# Mutating a minibinder against 5-hydroxyisourate hydrolase

A tyrosine near the C-terminus of 5-hydroxyisourate hydrolase offers a broad aromatic ring to a binding site made of strands and loops. The binder set against this target is a helical protein of 63 residues.

Target sequence: MFSMKSVVAGMLIAGTSSMAFAAGNPLSVHVLNIENGLPSPDVTVTLERKESGQWVELNQAVTNEQGRIGELYPDGESLVEGTYRVVFATGDWFAEHNTSTFFPEIPVVFTMDAALDHYHVPLLLSPYGFSTYRGN

Starting binder: GIKEALEIMEKKRNSPPMSLIVLAIYKHEGLIDEEAMEMVKKFWRKNYGEEKAEILIRALKAL

Predicted complex (target, then binder):
Amino acid sequence: MFSMKSVVAGMLIAGTSSMAFAAGNPLSVHVLNIENGLPSPDVTVTLERKESGQWVELNQAVTNEQGRIGELYPDGESLVEGTYRVVFATGDWFAEHNTSTFFPEIPVVFTMDAALDHYHVPLLLSPYGFSTYRGN
Amino acid sequence: GIKEALEIMEKKRNSPPMSLIVLAIYKHEGLIDEEAMEMVKKFWRKNYGEEKAEILIRALKAL
């Protein structure tokens, strides 16, 4: 017969409810050169948000050796719902690889809201064409 | 002829086929198995030739 053991409170049980916040950075991008199927490292990508009819720069980063930027949204900021633009500086990238391109840069405009914890924007790149879509 | 030129342009177009994008999404969702992946690779080889198919396969692995 075990009497009720008074549980010495863990205490800090309130900390467990904060675990509902599990989202990492809300925005990533990926650049893949579709002419050879290889990543495009060192592509500069600029993130902007439309504020009062004007594009305001929030962040800028470069793609890594896998052609990715995993954390493009400003660190430490919660997602602000709105209209965003990522601008891929692909013209400079192709110029460094001695390749002419039709596109001096590629802007992609999209919306972000609370419907997803994370948004991913792949760019399938070639000198005279590209595709993008909402990835995972 | 014109038909041959159109076929060449389709093989060399500067944007990926929709099947690549759809498969990248399905792969990420866990909705295709290895057998289905092999069937798609065979389809790409048949319809686009070996060189283009290898590019598409490499792209799918990276995505």
């Amino acid at each position: 017969m075990f009497s009720m053991k008074s549980v010495v409170a863990g205490m800090l049980i309130a900390g467990t409810s904060s675990m509902a916040f599990a989202a990492g950075n809300p925005l990533s991008v990926h650049v893949l050169n579709i002419e050879n199927g290889l990543p495009s490292p060192d592509v500069t990508v600029t993130l902007e948000r439309k504020e009062s009819g004007q594009w305001v720069e929030l962040n800028q980063a470069v793609t890594n050796e896998q052609g990715r930027i995993g954390e493009l949204y400003p660190d430490g900021e919660s997602l602000v719902e709105g209209t965003y633009r990522v601008v891929f500086a692909t013209g400079d990238w192709f110029a460094e690889h001695n390749t002419s391109t039709f596109f001096p840069e590629i802007p992609v405009v999209f919306t972000m809201d609370a419907a997803l914890d994370h948004y991913h924007v792949p760019l399938l790149l070639s000198p005279y064409g590209f595709s993008t879509y909402r990835g995972n | 002829g014109i038909k041959e030129a159109l076929e060449i342009m389709e093989k060399k177009r500067n944007s990926p086929p929709m099947s690549l994008i759809v498969l990248a999404i399905y792969k990420h969702e866990g909705l295709i198995d290895e057998e289905a992946m092999e069937m798609v690779k065979k389809f790409w080889r048949k319809n686009y030739g070996e060189e283009k198919a290898e590019i598409l396969i490499r792209a799918l692995k990276a995505l």

None of these binders has been made or tested, so every structure and binding effect here is a prediction. At the start, binder helix 2 lies against target I34, L124, Y133 and N136. Helix 4 runs along target E35 to L38, and the binder's last residue reaches target L32 and L124. Each step mutates the template, the best design so far, and is compared with it.

## Step 1: H28S/A62N

Binder H28, in helix 2, rests against target N136, and A62, in helix 4, hydrogen-bonds through its backbone to target R68. The pair of mutations is predicted to improve binding and enters the template.

The binder shifts, with S28 touching target G135 and bonding through its backbone to N136. N62 bonds to the backbone of target G37, touches P39 and uses its own backbone to bond to H30. An amide can offer polar contacts that alanine cannot, which may help, but neither mutation is tested alone.

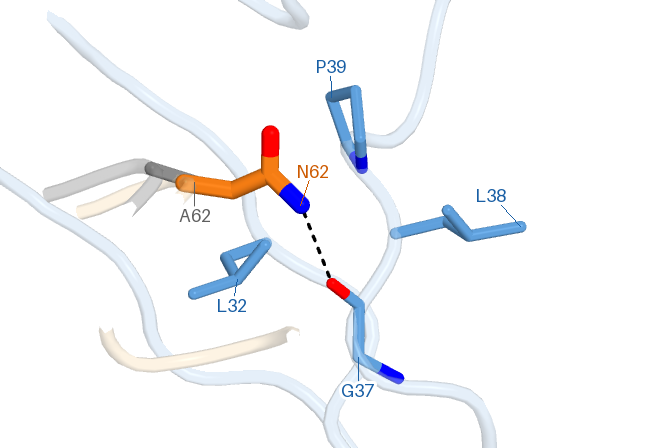
A62N near target L32, G37, L38 and P39, with the old side chain gray, the new one orange and target residues blue. The close-ups each come from a single predicted structure, whose polar contacts are dashed; the text goes by what most predictions agree on, which may be fewer bonds.

## Step 2: N14V/I25F/L63D

The backbone of binder loop residue N14 bonds to target S126, and I25 in helix 2 lies on target Y133. The terminal L63 touches target L32, its backbone bonding to R68. This variant is expected to be a weaker binder and is dropped.

Its placement on the target is uncertain. A carboxylate beside the nonpolar L32 is one plausible cost.

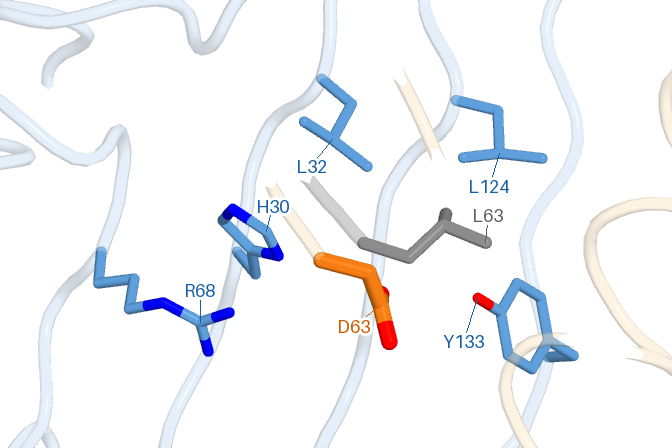
L63D among target H30, L32, R68, L124 and Y133.

## Step 3: I21R/D33Y/R58I

Binder I21, in helix 2, touches target S131, while loop residue D33 has no steady partner. R58, in helix 4, bonds to the backbone of target N36 and lies along G37 and L38. The mutations are predicted to impair binding greatly, so the template stays.

No reliable complex emerges. Isoleucine cannot reproduce arginine's side-chain hydrogen bond, and a long charged residue may fit poorly at position 21.

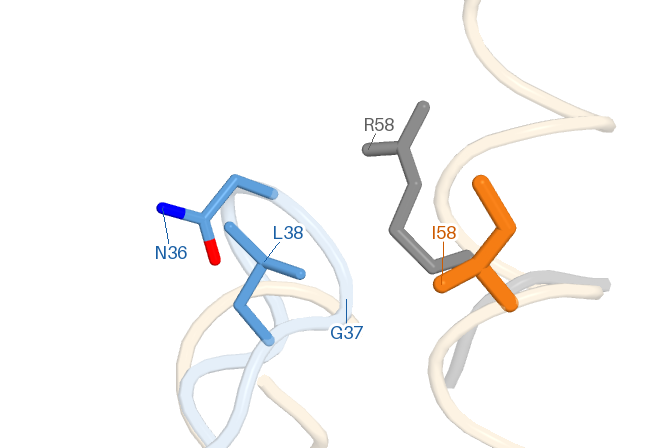
R58I, overlaid on the template's pose, beside target N36, G37 and L38.

## Step 4: G1V/A24L

G1, at the binder's N-terminus, makes no lasting target contact, and A24 in helix 2 sits against target Y133. A much weaker binder is expected, and both mutations are discarded.

The binding mode is unresolved. Leucine may need more room than the tyrosine ring leaves, although G1V could contribute.

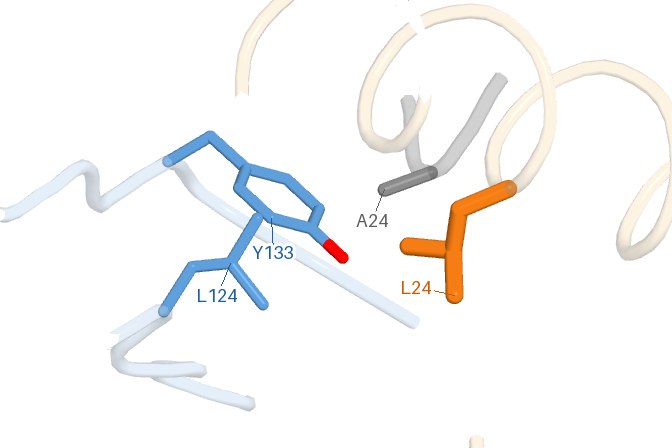
A24L next to target L124 and Y133.

## Step 5: D33N

Binder D33 lies in the loop after helix 2, without a steady target contact. Replacing its acid with an amide is predicted to leave binding about the same, and the template keeps D33.

The pose shifts and N33 just grazes target I13. The charge here appears to matter little.

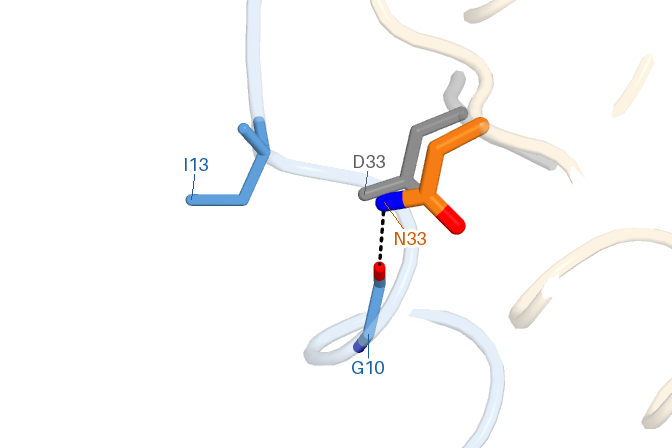
D33N near target G10 and I13, with the old binder overlaid on the new pose.

## Step 6: I8V/S28V/E34Y

Binder S28 touches target G135 and bonds through its backbone to N136. Neither I8 in helix 1 nor E34 in helix 3 steadily engages the target. Together the mutations are predicted to impair binding and are not kept.

The variant cannot be placed with confidence. A branched, nonpolar valine may suit the polar end of the target poorly, or the other changes may unsettle the binder's fold.

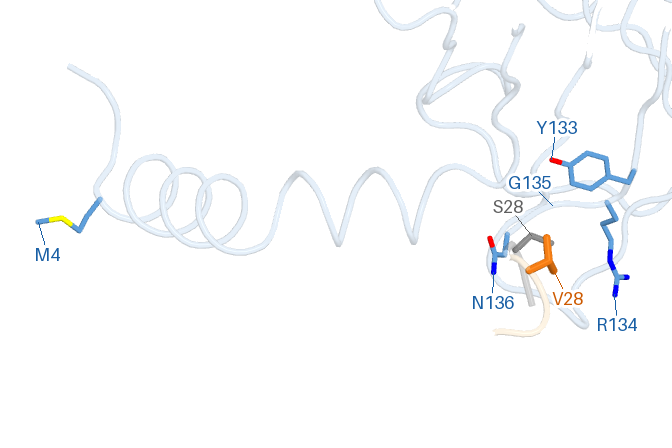
S28V with target M4, Y133, R134, G135 and N136.

## Step 7: I21H

Binder I21 presents a nonpolar side chain to target S131. With histidine there, the design is expected to be a stronger binder and becomes the template.

H21 hydrogen-bonds to S131 and lies against both it and target Y133. The pose shifts, and binder P16 leaves target I34 and L124. The imidazole probably suits this spot by giving the serine a polar partner and the tyrosine a flat surface.

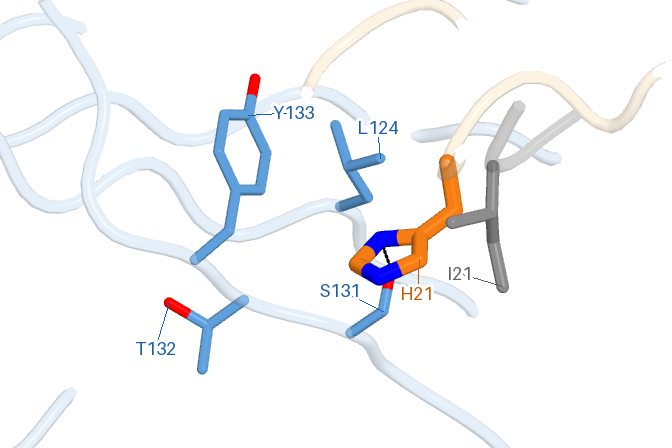
I21H facing target L124, S131, T132 and Y133.

## Step 8: H21T/L63H

Binder H21 engages target S131 and Y133, while L63 touches target L32 and bonds through its backbone to R68. These mutations are predicted to impair binding severely, leaving the template unchanged.

No dependable pose is found. Threonine is probably too short to span the serine and tyrosine, and histidine may be too polar for L32.

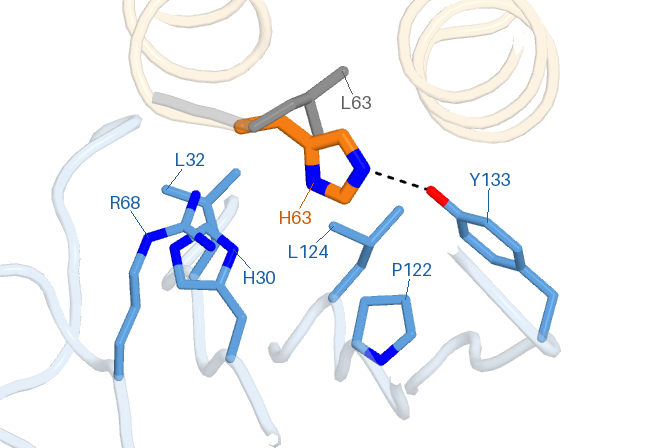
L63H among target H30, L32, R68, P122, L124 and Y133.

## Step 9: R58D/N62E

Binder R58 and N62 bond to the backbone of target N36 and G37, respectively. The doubly acidic variant is expected to be a far weaker binder and is set aside.

Its contacts cannot be assigned. Carboxylates normally donate no hydrogen bonds, so the target's backbone carbonyls would likely lose their partners.

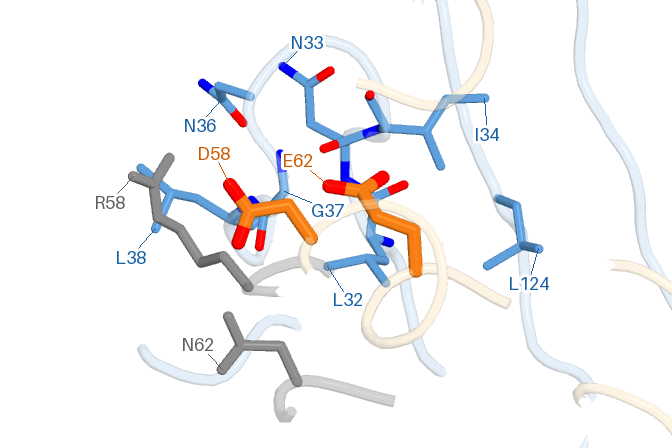
R58D/N62E, overlaid on the template's pose, near target L32, N33, I34, N36, G37, L38 and L124.

## Step 10: N62S/L63F

Binder N62 reaches target H30, G37 and P39, and its neighbour L63 meets target L32 and R68. Changing both is predicted to impair binding sharply, and the template holds.

The complex is poorly defined. Serine may fall short of the target backbone, while a rigid phenyl ring may not fit where leucine does.

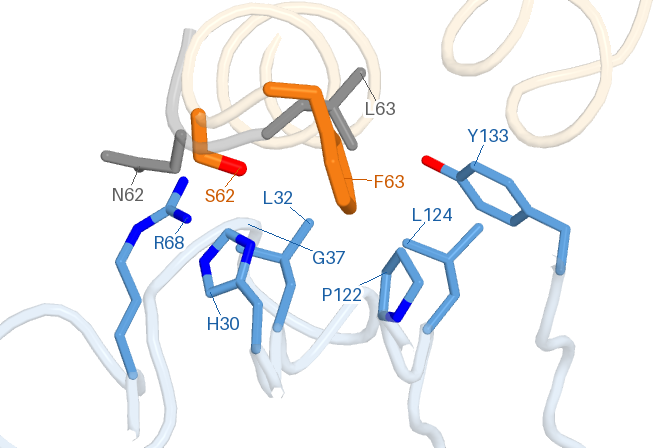
N62S/L63F with target H30, L32, G37, R68, P122, L124 and Y133.

## Step 11: H21F/S28D/E35D

Binder H21 bonds to target S131 and touches Y133, S28 rests on target G135, and the binder's E35, in helix 3, has no steady contact. The combination is predicted to improve binding, and all three mutations are carried forward.

F21 gives up the hydrogen bond but spans target L124, S131 and Y133. D28 keeps G135 and bonds with target N136 through backbone groups on each side. Binder P17 gains target I34 and L63 gains L124, while N62 loses its bond to target H30. Both the added nonpolar packing and the polar hold on the target's terminus may contribute.

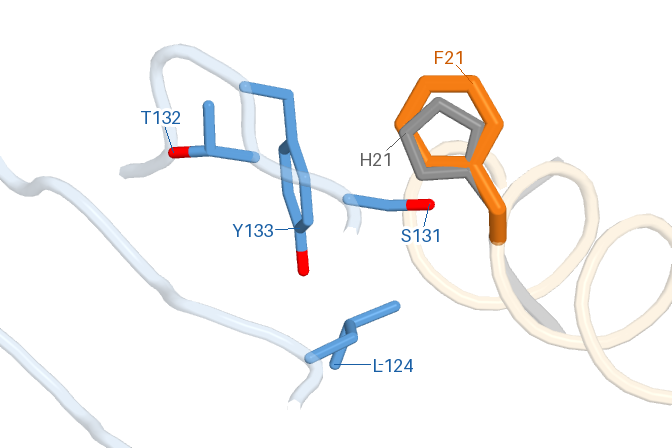
H21F beside target L124, S131, T132 and Y133.

## Step 12: D28S/D35E

Binder D28 holds target G135 and N136, whereas D35 has no regular partner. With both reverted, the design is expected to be a much weaker binder, so the aspartates stay.

S28 retains G135 and its own backbone bond but loses the bond to the backbone of N136. Binder L63 also leaves target L124. F21 alone thus seems not to explain the previous gain. The contacts point to D28, though an indirect effect of D35 remains possible.

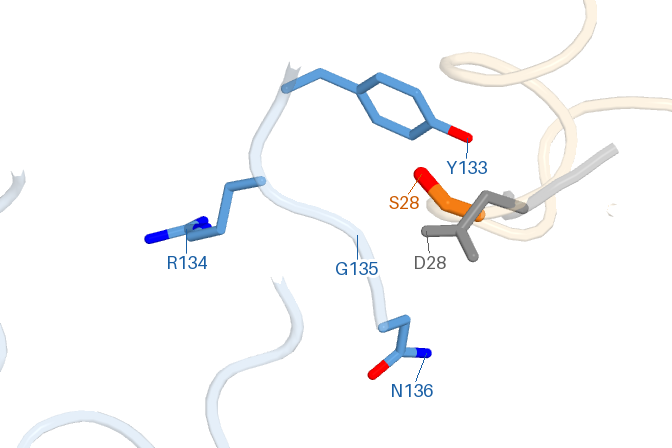
D28S alongside target Y133, R134, G135 and N136.

## Step 13: F21T/D28E/L63K

Binder F21 covers target L124, S131 and Y133, D28 holds the target's terminus, and L63 lies against target L32 and L124. The mutations are predicted to impair binding heavily and are dropped.

There is no trustworthy pose to inspect. Losing a ring and putting a charge beside leucines could both be costly, and glutamate may overreach where aspartate fits.

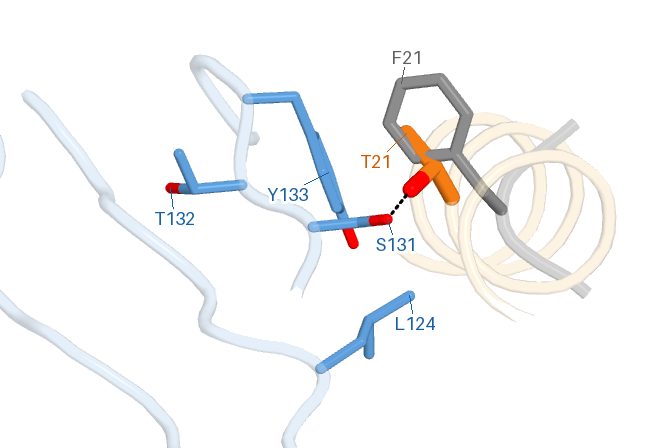
F21T near target L124, S131, T132 and Y133.

## Step 14: I55A

Binder I55, in helix 4, leans on target N136. The alanine variant is expected to be a far weaker binder, and I55 is retained.

A55 still touches N136, but binder F21 and L63 both lose target L124. Binder P16 replaces P17 on target I34, and N14 and S15 pick up target P127 and Y128. Isoleucine's bulk may brace the binder so that distant nonpolar contacts can close.

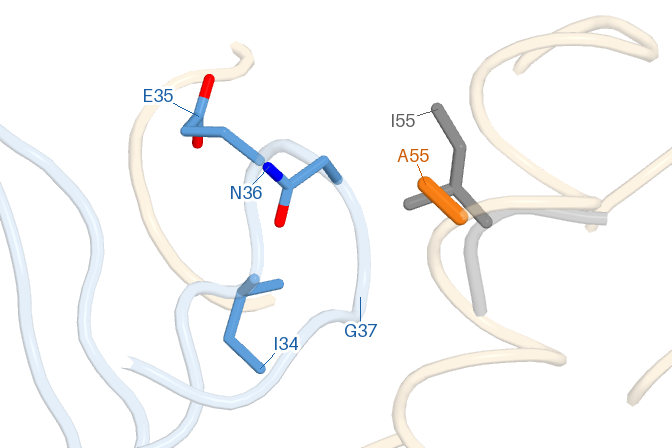
I55A next to target I34, E35, N36 and G37.

## Step 15: I55Y/A59I

Binder I55 and A59 sit a turn apart in helix 4, against target N36 and G37, respectively. Enlarging both is predicted to impair binding greatly, and neither change is kept.

The variant finds no convincing placement. Either larger side chain could push the helix off the target.

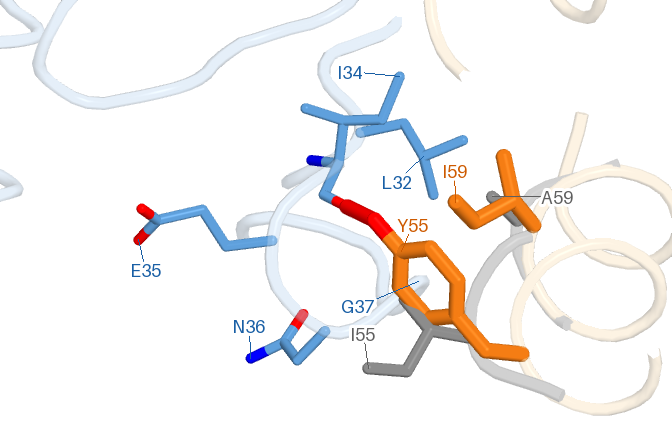
I55Y/A59I with target L32, I34, E35, N36 and G37.

## Step 16: A59I

Here only binder A59, whose methyl group meets target G37, is changed. A much weaker binder is again expected, so alanine stays.

The pose is uncertain, but this mutation suffices for a large predicted loss. Glycine allows a close approach that probably leaves no room for a branched side chain. The effect of I55Y alone remains unknown.

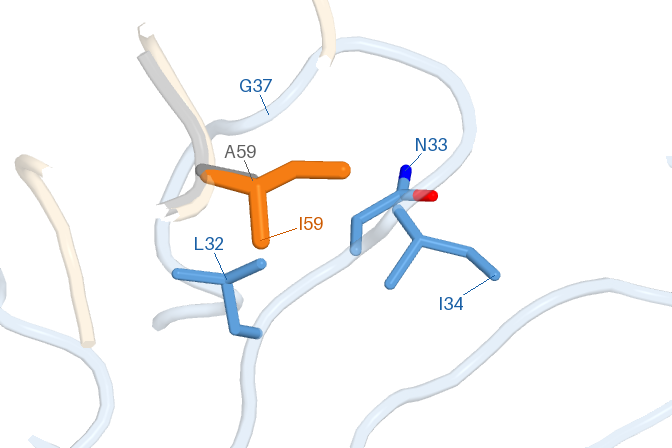
A59I, overlaid on the template's pose, near target L32, N33, I34 and G37.

## Step 17: F21H/D35E

Binder F21 contacts target L124, S131 and Y133, and D35 has no steady target contact. This pair is predicted to impair binding, and the template is unchanged.

H21 bonds to S131 and keeps Y133 but misses L124. Binder P17 and L63 lose target I34 and L124, respectively, while N62 regains target H30. Reduced nonpolar packing may outweigh the added hydrogen bonds, but either mutation could be behind it.

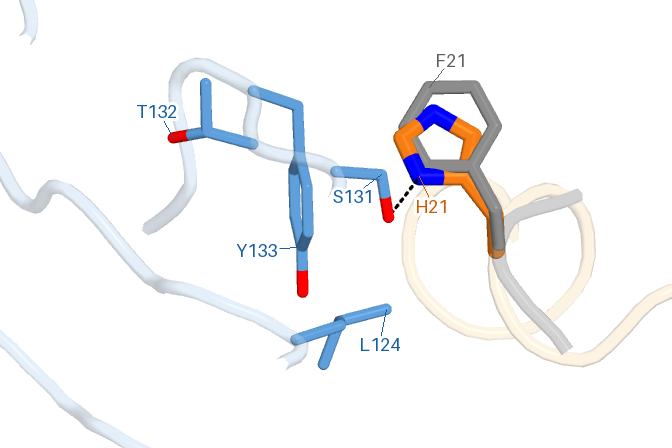
F21H facing target L124, S131, T132 and Y133.

## Step 18: L20W/A59W/L63Y

Binder L20, in helix 2, touches target I34. A59 meets target G37, and L63 lies on target L32 and L124. With aromatics at all three positions, the design is expected to be a far weaker binder and is discarded.

No clear binding mode results. Crowding is a likely cause, especially at position 59, where even isoleucine is poorly tolerated.

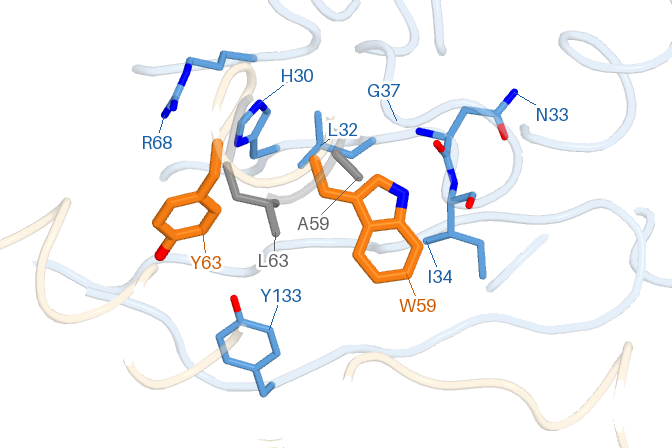
A59W/L63Y among target H30, L32, N33, I34, G37, R68 and Y133.

## Step 19: N14A/F21H

Binder N14 has no steady target contact in this template, and F21 spans target L124, S131 and Y133. The mutations are predicted to improve binding, and both are kept.

This time H21 bonds to S131 while preserving phenylalanine's contacts, including L124. A14 has no steady partner. The variant differs from that of step 17 only in carrying A14 and D35, so histidine's value seems to depend on the rest of the binder. Direct contacts do not explain how.

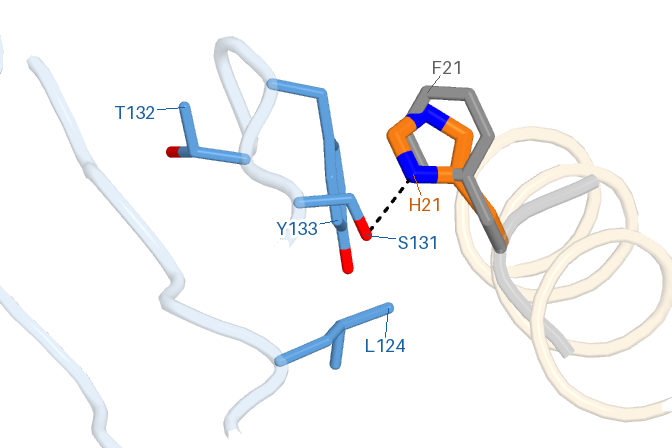
F21H with target L124, S131, T132 and Y133.

## The final design

The step 19 variant ranks best: GIKEALEIMEKKRASPPMSLHVLAIYKDEGLIDEDAMEMVKKFWRKNYGEEKAEILIRALKNL

It differs from the start by N14A/I21H/H28D/E35D/A62N. It is expected to be a much stronger binder than the starting design, and its interface is modelled with confidence.

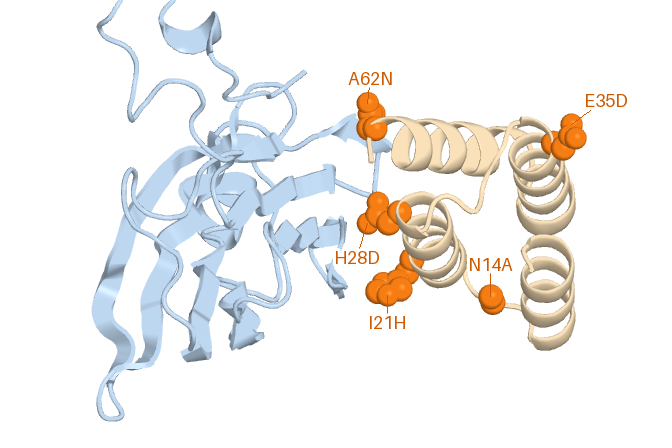
The final complex, with the target pale blue, the binder pale orange and side chains that differ from the start as orange spheres.

## What this target wants from a binder

On binder helix 2, the predictions favor a ring at position 21 against target L124, S131 and Y133. Phenylalanine can serve, and the best design uses histidine, which also bonds to the serine. They favor aspartate at 28, facing target G135 and N136, together with D35, which has no steady target contact. Nonpolar residues complete this face, with binder P17 and L20 on target I34, and the small A24 and I25 on target Y133.

On helix 4, they favor isoleucine's bulk at 55 and alanine's small size at 59, with R58 and N62 bonding to the backbone of target N36 and G37. A terminal leucine at 63 bridges target L32 and L124.

The clearest changes to avoid are I55A and A59I, each predicted to be very costly alone. Variants with acids at 58 and 62, threonine or arginine at 21, leucine at 24, or any tested replacement of L63 also rank lower, though those mutations come only in combinations and their separate costs are unknown.